# Side-chain replacements in a nanobody designed against a bacterial monooxygenase

The target was an antibiotic biosynthesis monooxygenase from a Flavobacteriales bacterium.

Target sequence (possibly one domain of the protein): MFAKTPKPPYFTVVFTSQRTRVEEGYTEMNDSLWNDAQKLGGFLGSESLRNEDGFGVTVLYFKDMETIQEWSKYQKHLRTKEMGKRKWYEGYRVRIGKVEREYGMG

Starting nanobody, numbered sequentially along the chain: QVQLVESGGGLVQSGDSLRLSCTASGRTESIFLMGWYRQAPGKRRELVADITTGGSASYADSVKGRFTISRDNTKDTVYLQMNSLKPEDTAVYYCNAFDAEDLTLYWGKGTQVTVSS

In silico complex, binder last:
């Protein structure tokens, strides 16, 4: 379902990744990483998809950079320690952007 | 790992102009957004203006048409041109920068702007 974002401007964090076959612990890590964002007052929603080959995209929407910083603190320990230890990803990219316009249908 | 130094504040009269500048130093390669916030005594800190590396600027409604933010990426410096100053603009002005690599907002120490009537 589409995130219910307000009128721009607002900000995005785009996480693209290629999974390995390692599944142990991934669901718990993924829930912690993205679901903790929902607790933040400046979180505006997310959209996510992963294909059969393990390539995936998650887009998070945030009101401001302060909220992104707060989110990063929640998941800093998890990212630096568990992701390296568990080898869940072959690679990933994080991109930060500003949304200036939005339009759509449906 | 990013230090921000503001300059350009001072005491001026209503209707005057001031130009603030802020230079980032340290690990500046992944700074995505720089900007200015202000805080008057007893008030919450509020956004004045910010600008991305690509030049996309946003302004608080209270300063639109009077203030202009600009950025020189080769010097890691952001400027705030403040025209038609009003006593309501009196505040400490803080520079900030968002580093996209460590997802951290860095803040300067602030510079005082005082506008007398």
């Amino acid at each position: 379902m589409f995130a219910k974002t307000p009128k721009p401007p607002y900000f995005t964090v785009v996480f693209t990744s290629q999974r390995t076959r390692v599944e142990e612990g991934y669901t718990e890590m993924n829930d912690s990483l993205w679901n903790d964002a929902q607790k933040l007052g400046g979180f505006l929603g997310s959209e996510s998809l992963r294909n059969e080959d393990g390539f995936g995209v998650t887009v998070l929407y945030f009101k401001d950079m302060e909220t992104i910083q707060e989110w990063s603190k929640y998941q800093k320990h998890l990212r630096t320690k568990e992701m390296g230890k568990r080898k869940w990803y072959e690679g990933y990219r994080v991109r930060i952007g500003k949304v200036e316009r939005e339009y759509g249908m449906g | 790992q990013v230090q921000l130094v503001e300059s350009g504040g001072g005491l001026v009269q209503s209707g005057d102009s001031l130009r603030l500048s802020c230079t980032a130093s340290g690990r500046t390669e992944s700074i995505f957004l720089m900007g200015w916030y202000r805080q008057a005594p007893g008030k919450r800190r509020e956004l004045v203006a910010d600008i991305t590396t690509g030049g996309s600027a946003s302004y608080a409604d209270s300063v639109k048409g009077r203030f202009t933010i600009s950025r020189d990426n080769t010097k890691d410096t952001v400027y705030l041109q403040m025209n038609s100053l009003k006593p309501e603009d009196t505040a400490v002005y803080y520079c900030n920068a968002f580093d996209a690599e460590d997802l951290t907002l860095y803040w300067g120490k602030g510079t005082q702007v005082t506008v007398s009537s």

All structures and binding effects here are model predictions, and experiments might show something different.

## 1. Ser56Tyr/Leu103Gly

The binder's Ser56, in CDR2, hydrogen-bonded to the target's Lys98 and Glu100, while Leu103, in CDR3, rested against the target's Ser72 and Ile96. With Ser56Tyr/Leu103Gly, predicted affinity fell steeply, and the starting design remained the current lead.

The model could not place this variant reliably. Tyrosine may have been too large for the serine's niche, and glycine removed a hydrophobic side chain, so either could have been responsible.

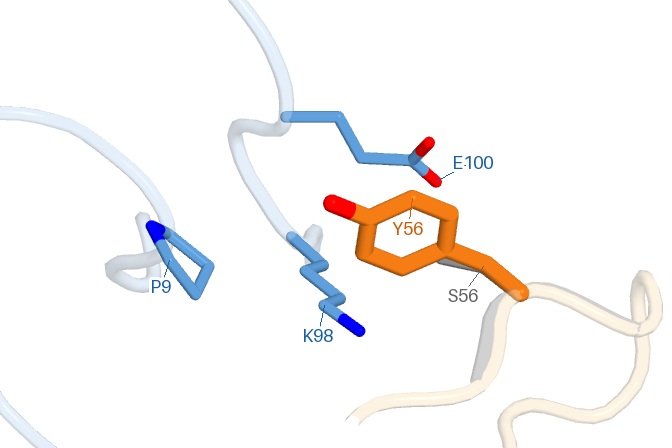
Ser56Tyr near target Pro9, Lys98 and Glu100, overlaid on the earlier pose, with the old side chain gray, the new one orange and target residues blue. Dashes in these pictures mark polar contacts in a single prediction; the text goes by what most predictions agree on, which may be fewer bonds.

## 2. Thr53Arg/Ala57Pro

In CDR2, Thr53 had no lasting contact with the target, and Ala57 only grazed its Lys98. The model suggested that Thr53Arg/Ala57Pro left affinity far lower than before.

No dependable pose emerged, and the sparse original contacts did not explain why. Proline may have distorted the backbone between the binder's hydrogen-bonding Ser56 and Ser58, or arginine may have been repelled by the target's Lys98.

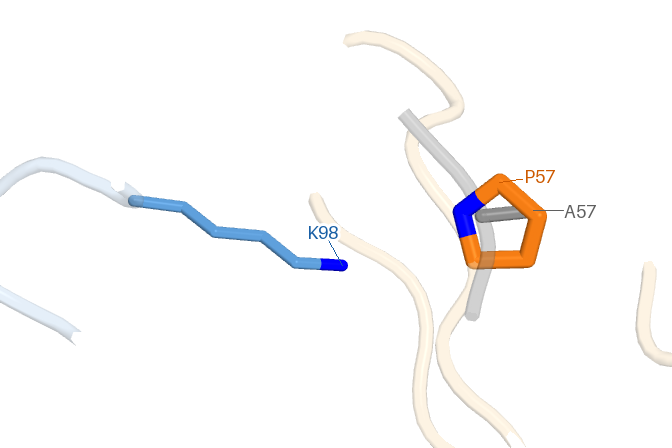
Ala57Pro beside target Lys98.

## 3. Leu33Tyr/Thr104Tyr

Leu33, in CDR1, lay against the target's Phe11 and Met65, and Thr104, in CDR3, brushed its Gln69. The bottom line on Leu33Tyr/Thr104Tyr was improved predicted binding, and this variant became the current lead.

Tyr33 kept both partners, Tyr104 made fuller contact with Gln69, and the binder's Ser56 settled against the target's Lys98. An aromatic ring plausibly suits a phenylalanine and methionine surface, though the gain could not be assigned to either tyrosine alone.

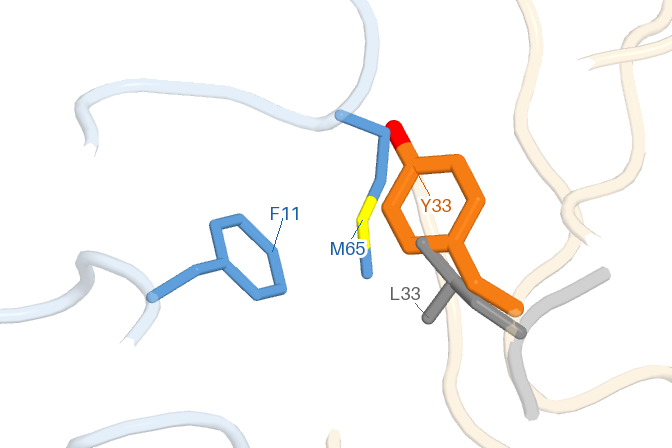
Leu33Tyr with target Phe11 and Met65.

## 4. Phe98Lys

The binder's Phe98, in CDR3, touched Met65 and Ile68 on a target helix and Ile96 on a strand. Against the current lead, Phe98Lys was predicted to make a far poorer binder.

The binding position became uncertain. Burying a charge among three hydrophobic side chains is costly, and lysine probably could not fill the space the ring had occupied.

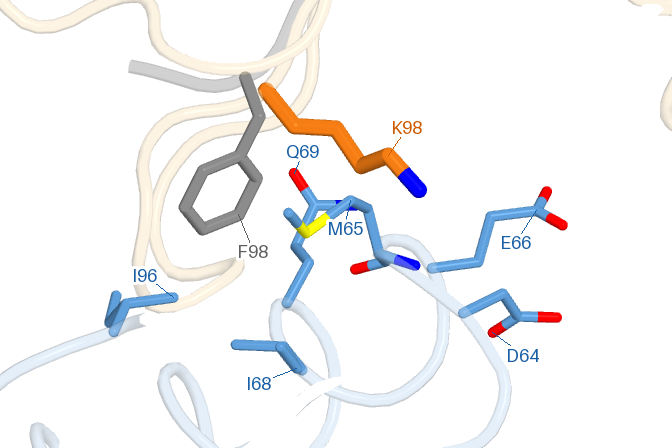
Phe98Lys overlaid on the earlier pose, near target Met65, Ile68 and Ile96.

## 5. Tyr33Arg

The binder's Tyr33 covered the target's Phe11 and Met65. In the model, Tyr33Arg rendered the binder much less potent at binding the target.

No convincing complex formed. Leucine and tyrosine had both been accommodated here, which suggested that this nonpolar patch favored an uncharged side chain and offered little to offset the cost of stripping water from arginine.

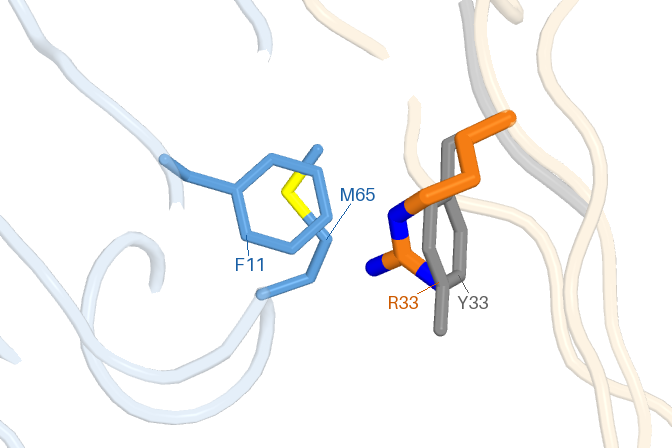
Tyr33Arg overlaid on the earlier pose, beside target Phe11 and Met65.

## 6. Leu103Met

The binder's Leu103 sat against the target's Ser72 and Ile96 and also made a backbone hydrogen bond to Ser72. For the Leu103Met variant, the interface was predicted to bind better, and it became the current lead.

Met103 touched the same two residues but lacked the hydrogen bond, so the contacts did not explain the gain. Its flexible, unbranched side chain may have fitted more comfortably between helix and strand.

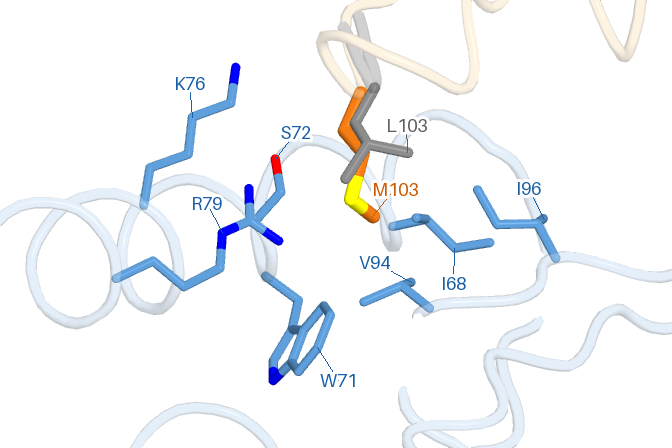
Leu103Met among target residues including Ile68, Trp71, Ser72 and Ile96.

## 7. Ser56Gln/Phe98Ile

The binder's Ser56 held the target's Lys98 and Glu100 through hydrogen bonds, including a backbone bond to Lys98, while its Phe98 contacted Met65, Ile68 and Ile96. Once Ser56Gln/Phe98Ile was made, modelled affinity dropped sharply.

The pose was unresolved. Both replacements kept the general chemistry but changed the shape: glutamine may have overshot the serine's partners, and isoleucine may have underfilled the ring's site.

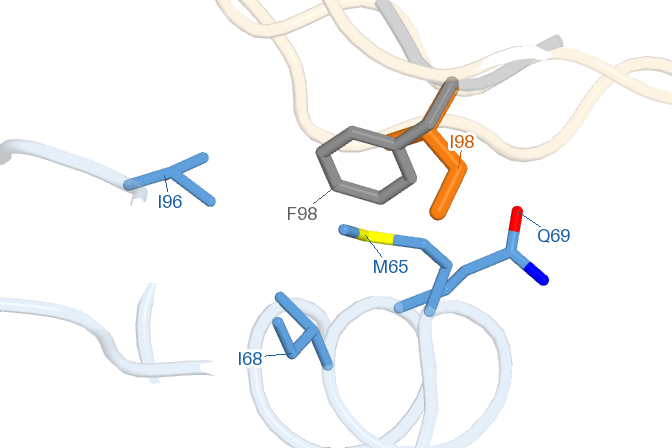
Phe98Ile overlaid on the earlier pose, near target Met65, Ile68, Gln69 and Ile96.

## 8. Phe32Trp/Tyr33Phe/Ser56Phe

Phe32, in CDR1, touched the target's Phe11, Met65, Ile96 and Gly97. Tyr33 shared the first two, and Ser56 bonded to the target's Lys98 and Glu100. The model suggested that Phe32Trp/Tyr33Phe/Ser56Phe left affinity far below that of the current lead.

It found no trustworthy arrangement. Tryptophan could have crowded the patch, and both phenylalanines removed a hydroxyl, which at position 56 had served in hydrogen bonding. These effects could not be separated.

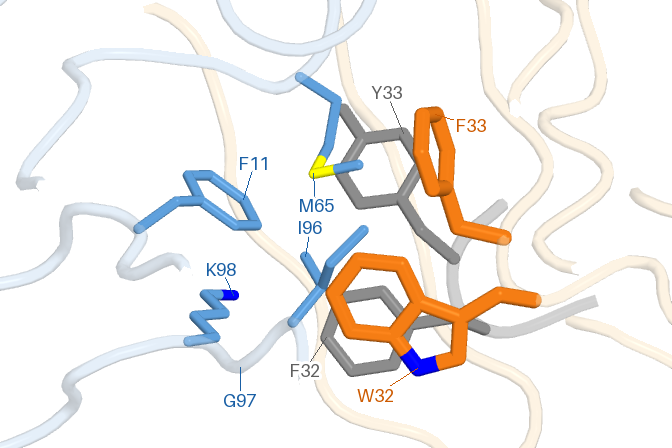
Phe32Trp and Tyr33Phe with target Phe11, Met65, Ile96, Gly97 and Lys98.

## 9. Ala100Phe

The binder's Ala100, in CDR3, made only glancing contact with the target's Ile96. The verdict on Ala100Phe was poorer predicted binding.

The ring did reach Ile96, but the binder's Asp102 lost a backbone hydrogen bond to the target's Lys76. Making room for phenylalanine probably shifted the loop, showing how a new contact can carry a cost elsewhere.

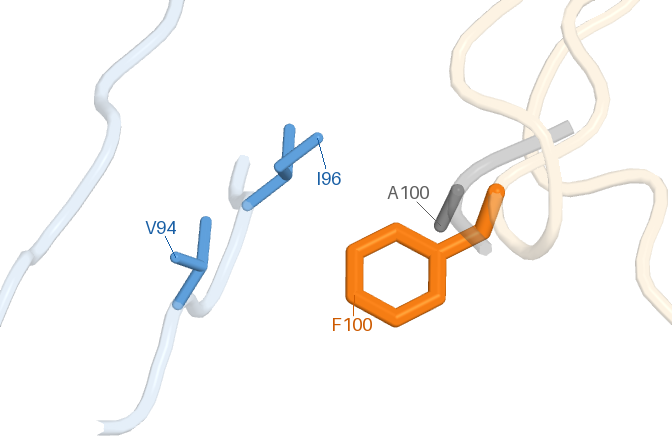
Ala100Phe near target Val94 and Ile96.

## 10. Thr52Val/Leu105Gln

Thr52, in CDR2, leaned on the target's Lys98. Leu105, in CDR3, lay against its Met65 and Glu66 and made a backbone hydrogen bond to Gln69. Compared with the current lead, Thr52Val/Leu105Gln was predicted to give a much poorer binder.

Val52 still touched Lys98. Gln105 kept Met65 and the backbone bond, but traded contact with Glu66 for Gln69. A polar amide may have covered this helix less favorably than leucine, although the pair alone could not establish that.

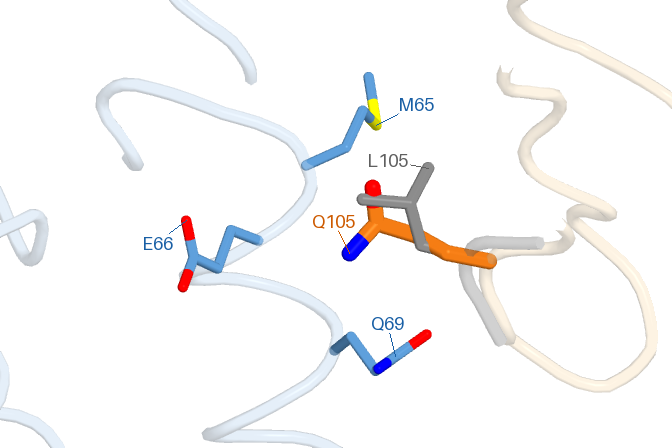
Leu105Gln with target Met65, Glu66 and Gln69.

## 11. Phe32Ile/Thr52Val/Tyr104Ile

The binder's Phe32 spanned the target's Phe11, Met65, Ile96 and Gly97, Thr52 met its Lys98, and Tyr104 lay against its Gln69. Phe32Ile/Thr52Val/Tyr104Ile rendered the binder more potent in predicted binding, and this variant became the current lead.

Ile32 retained only Ile96, Val52 kept Lys98, and Ile104 scarcely reached Gln69. The binder's Phe98 also lost touch with Ile96. These reduced contacts did not explain the improvement, though smaller side chains may have eased crowding, and valine may have suited the hydrocarbon stem of Lys98. Because Val52 was tolerated here, Leu105Gln became the likelier cause of the previous variant's loss.

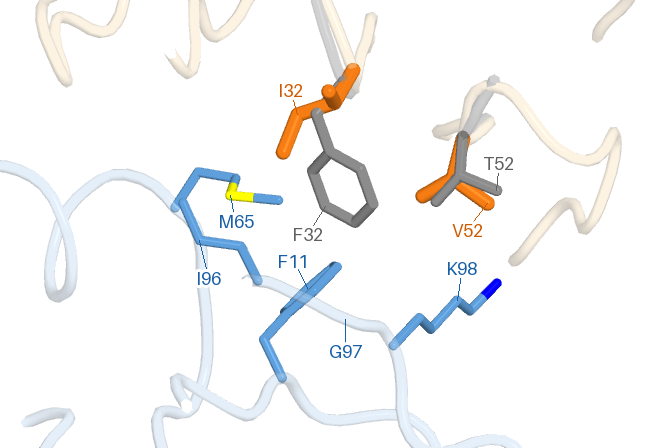
Phe32Ile and Thr52Val with target Phe11, Met65, Ile96, Gly97 and Lys98.

## 12. Leu105Gly

The binder's Leu105 still covered the target's Met65 and Glu66, with its backbone bonded to Gln69. For the Leu105Gly variant, the interface was predicted to bind far worse.

Glycine kept only a faint contact with Gln69, and the binder's Ser56 no longer nestled against the target's Lys98. The binder's Asn96 gained a hydrogen bond to Gln69 and its Phe98 regained Ile96, but these did not compensate. Leucine probably both covered the helix and steadied the loop.

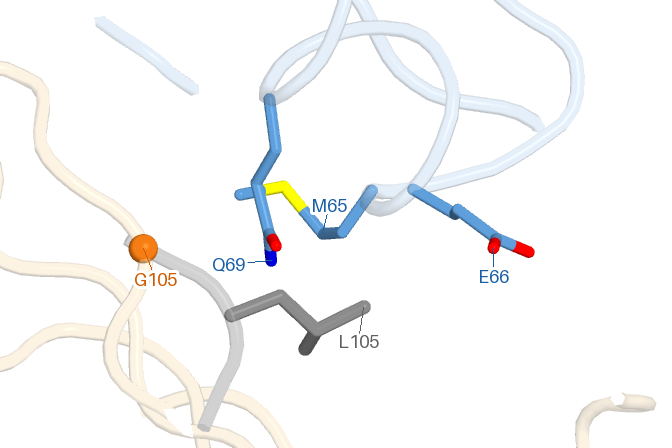
Leu105Gly with target Met65, Glu66 and Gln69.

## 13. Ser56Lys/Phe98Gln/Ile104Gln

The binder's Ser56 bonded to the target's Lys98 and Glu100, its Phe98 now touched Met65, Ile68 and Gln69, and its Ile104 skimmed Gln69. Where Ser56Lys/Phe98Gln/Ile104Gln was introduced, computed affinity fell a long way.

The model settled on no clear pose. Glutamine at binder position 98 put a polar group on a largely hydrophobic site, echoing Phe98Lys, but the other two replacements could also have contributed.

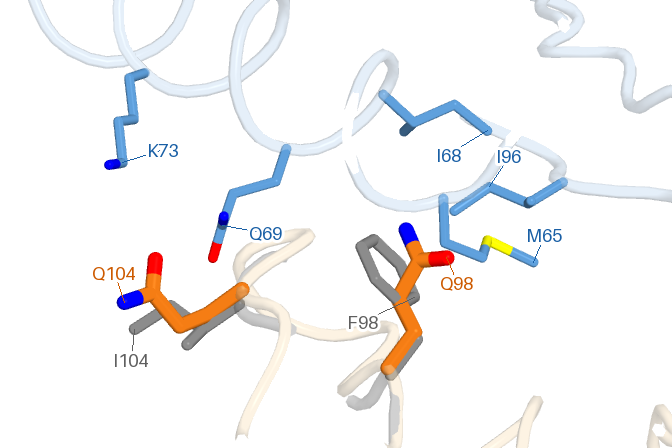
Phe98Gln and Ile104Gln overlaid on the earlier pose, near target Met65, Ile68, Gln69 and Lys73.

## 14. Ile32Tyr/Tyr33Glu/Ser56Tyr

The binder's Ile32 touched the target's Ile96, Tyr33 covered its Phe11 and Met65, and Ser56 bonded to its Lys98 and Glu100. The model suggested that Ile32Tyr/Tyr33Glu/Ser56Tyr left affinity much lower than before.

Placement was again unreliable. Glutamate brought a charge to the nonpolar patch, and either new tyrosine might have been too bulky, so no single cause stood out.

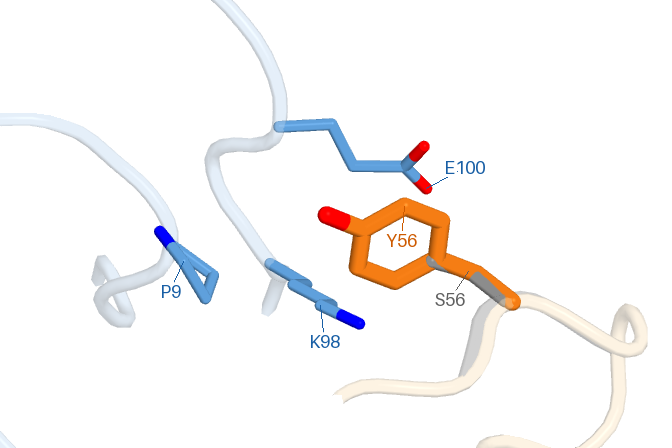
Ser56Tyr overlaid on the earlier pose, near target Pro9, Lys98 and Glu100.

## 15. Ser56Arg

The binder's Ser56 sat snugly against the target's Lys98, hydrogen-bonding to both it and Glu100. The bottom line on Ser56Arg was weaker predicted binding.

Arg56 contacted Glu100 and formed a salt bridge with it, but gave up Lys98, which paired with the binder's Asp50 instead. Exposed salt bridges often contribute little because water competes for the charges, and these apparently did not make up for the serine's close hydrogen bonds.

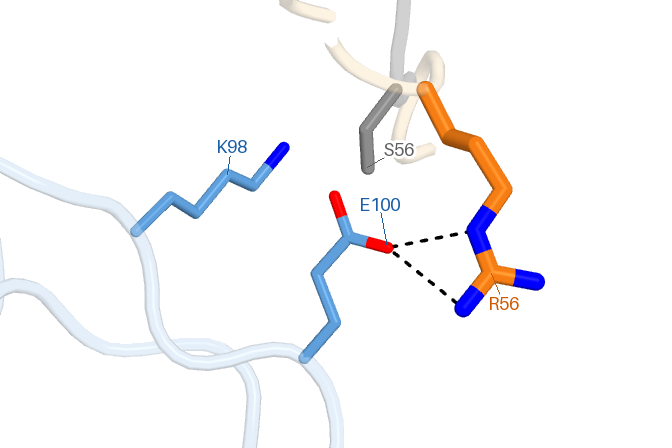
Ser56Arg with target Lys98 and Glu100.

## 16. Tyr33Asp/Ser56Thr

The binder's Tyr33 lay on the target's Phe11 and Met65, and Ser56 linked its Lys98 and Glu100. Against the current lead, Tyr33Asp/Ser56Thr was predicted to leave a far poorer binder.

No well-defined complex resulted. A short, charged aspartate facing nonpolar residues was the likelier problem, in line with Tyr33Arg, but threonine was never tested alone.

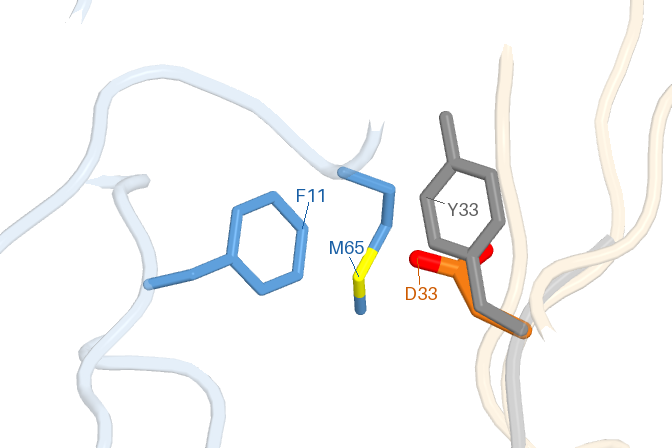
Tyr33Asp overlaid on the earlier pose, beside target Phe11 and Met65.

## The final design

The best design was variant 11, which differed from the start by Phe32Ile/Leu33Tyr/Thr52Val/Leu103Met/Thr104Ile. It was predicted to bind far better than the starting nanobody, with a confidently modelled interface.

Final sequence: QVQLVESGGGLVQSGDSLRLSCTASGRTESIIYMGWYRQAPGKRRELVADIVTGGSASYADSVKGRFTISRDNTKDTVYLQMNSLKPEDTAVYYCNAFDAEDMILYWGKGTQVTVSS

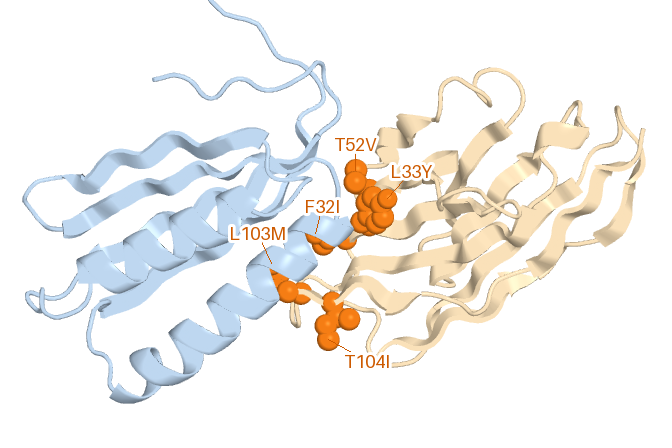
The whole final complex, with the target pale blue, the binder pale orange and side chains that differ from the start as orange spheres.

## What this target wants from a binder

The predictions favored uncharged, well-fitted side chains over the target's Phe11, Met65, Ile68 and Ile96. On the binder, that meant tyrosine at 33, phenylalanine at 98, methionine at 103 reaching Ser72 and Ile96, and leucine at 105 covering Met65 and Glu66 while its backbone bonded to Gln69. Ile32, Val52 and Ile104 were favored as a group, with their separate contributions unknown.

At the target's Lys98 and Glu100, the predictions favored small hydrogen-bonding residues. The binder's Ser56 engaged both, supported by Ser58 at Lys98. Every variant that replaced Ser56 fared worse, although only arginine was tested alone.

The predictions argued against charge at binder positions 33 and 98, a bulky ring at 100, and loss of the leucine side chain at 105. Fit appeared to matter more than added contact, since a new ring contact and new salt bridges both accompanied weaker predicted binding.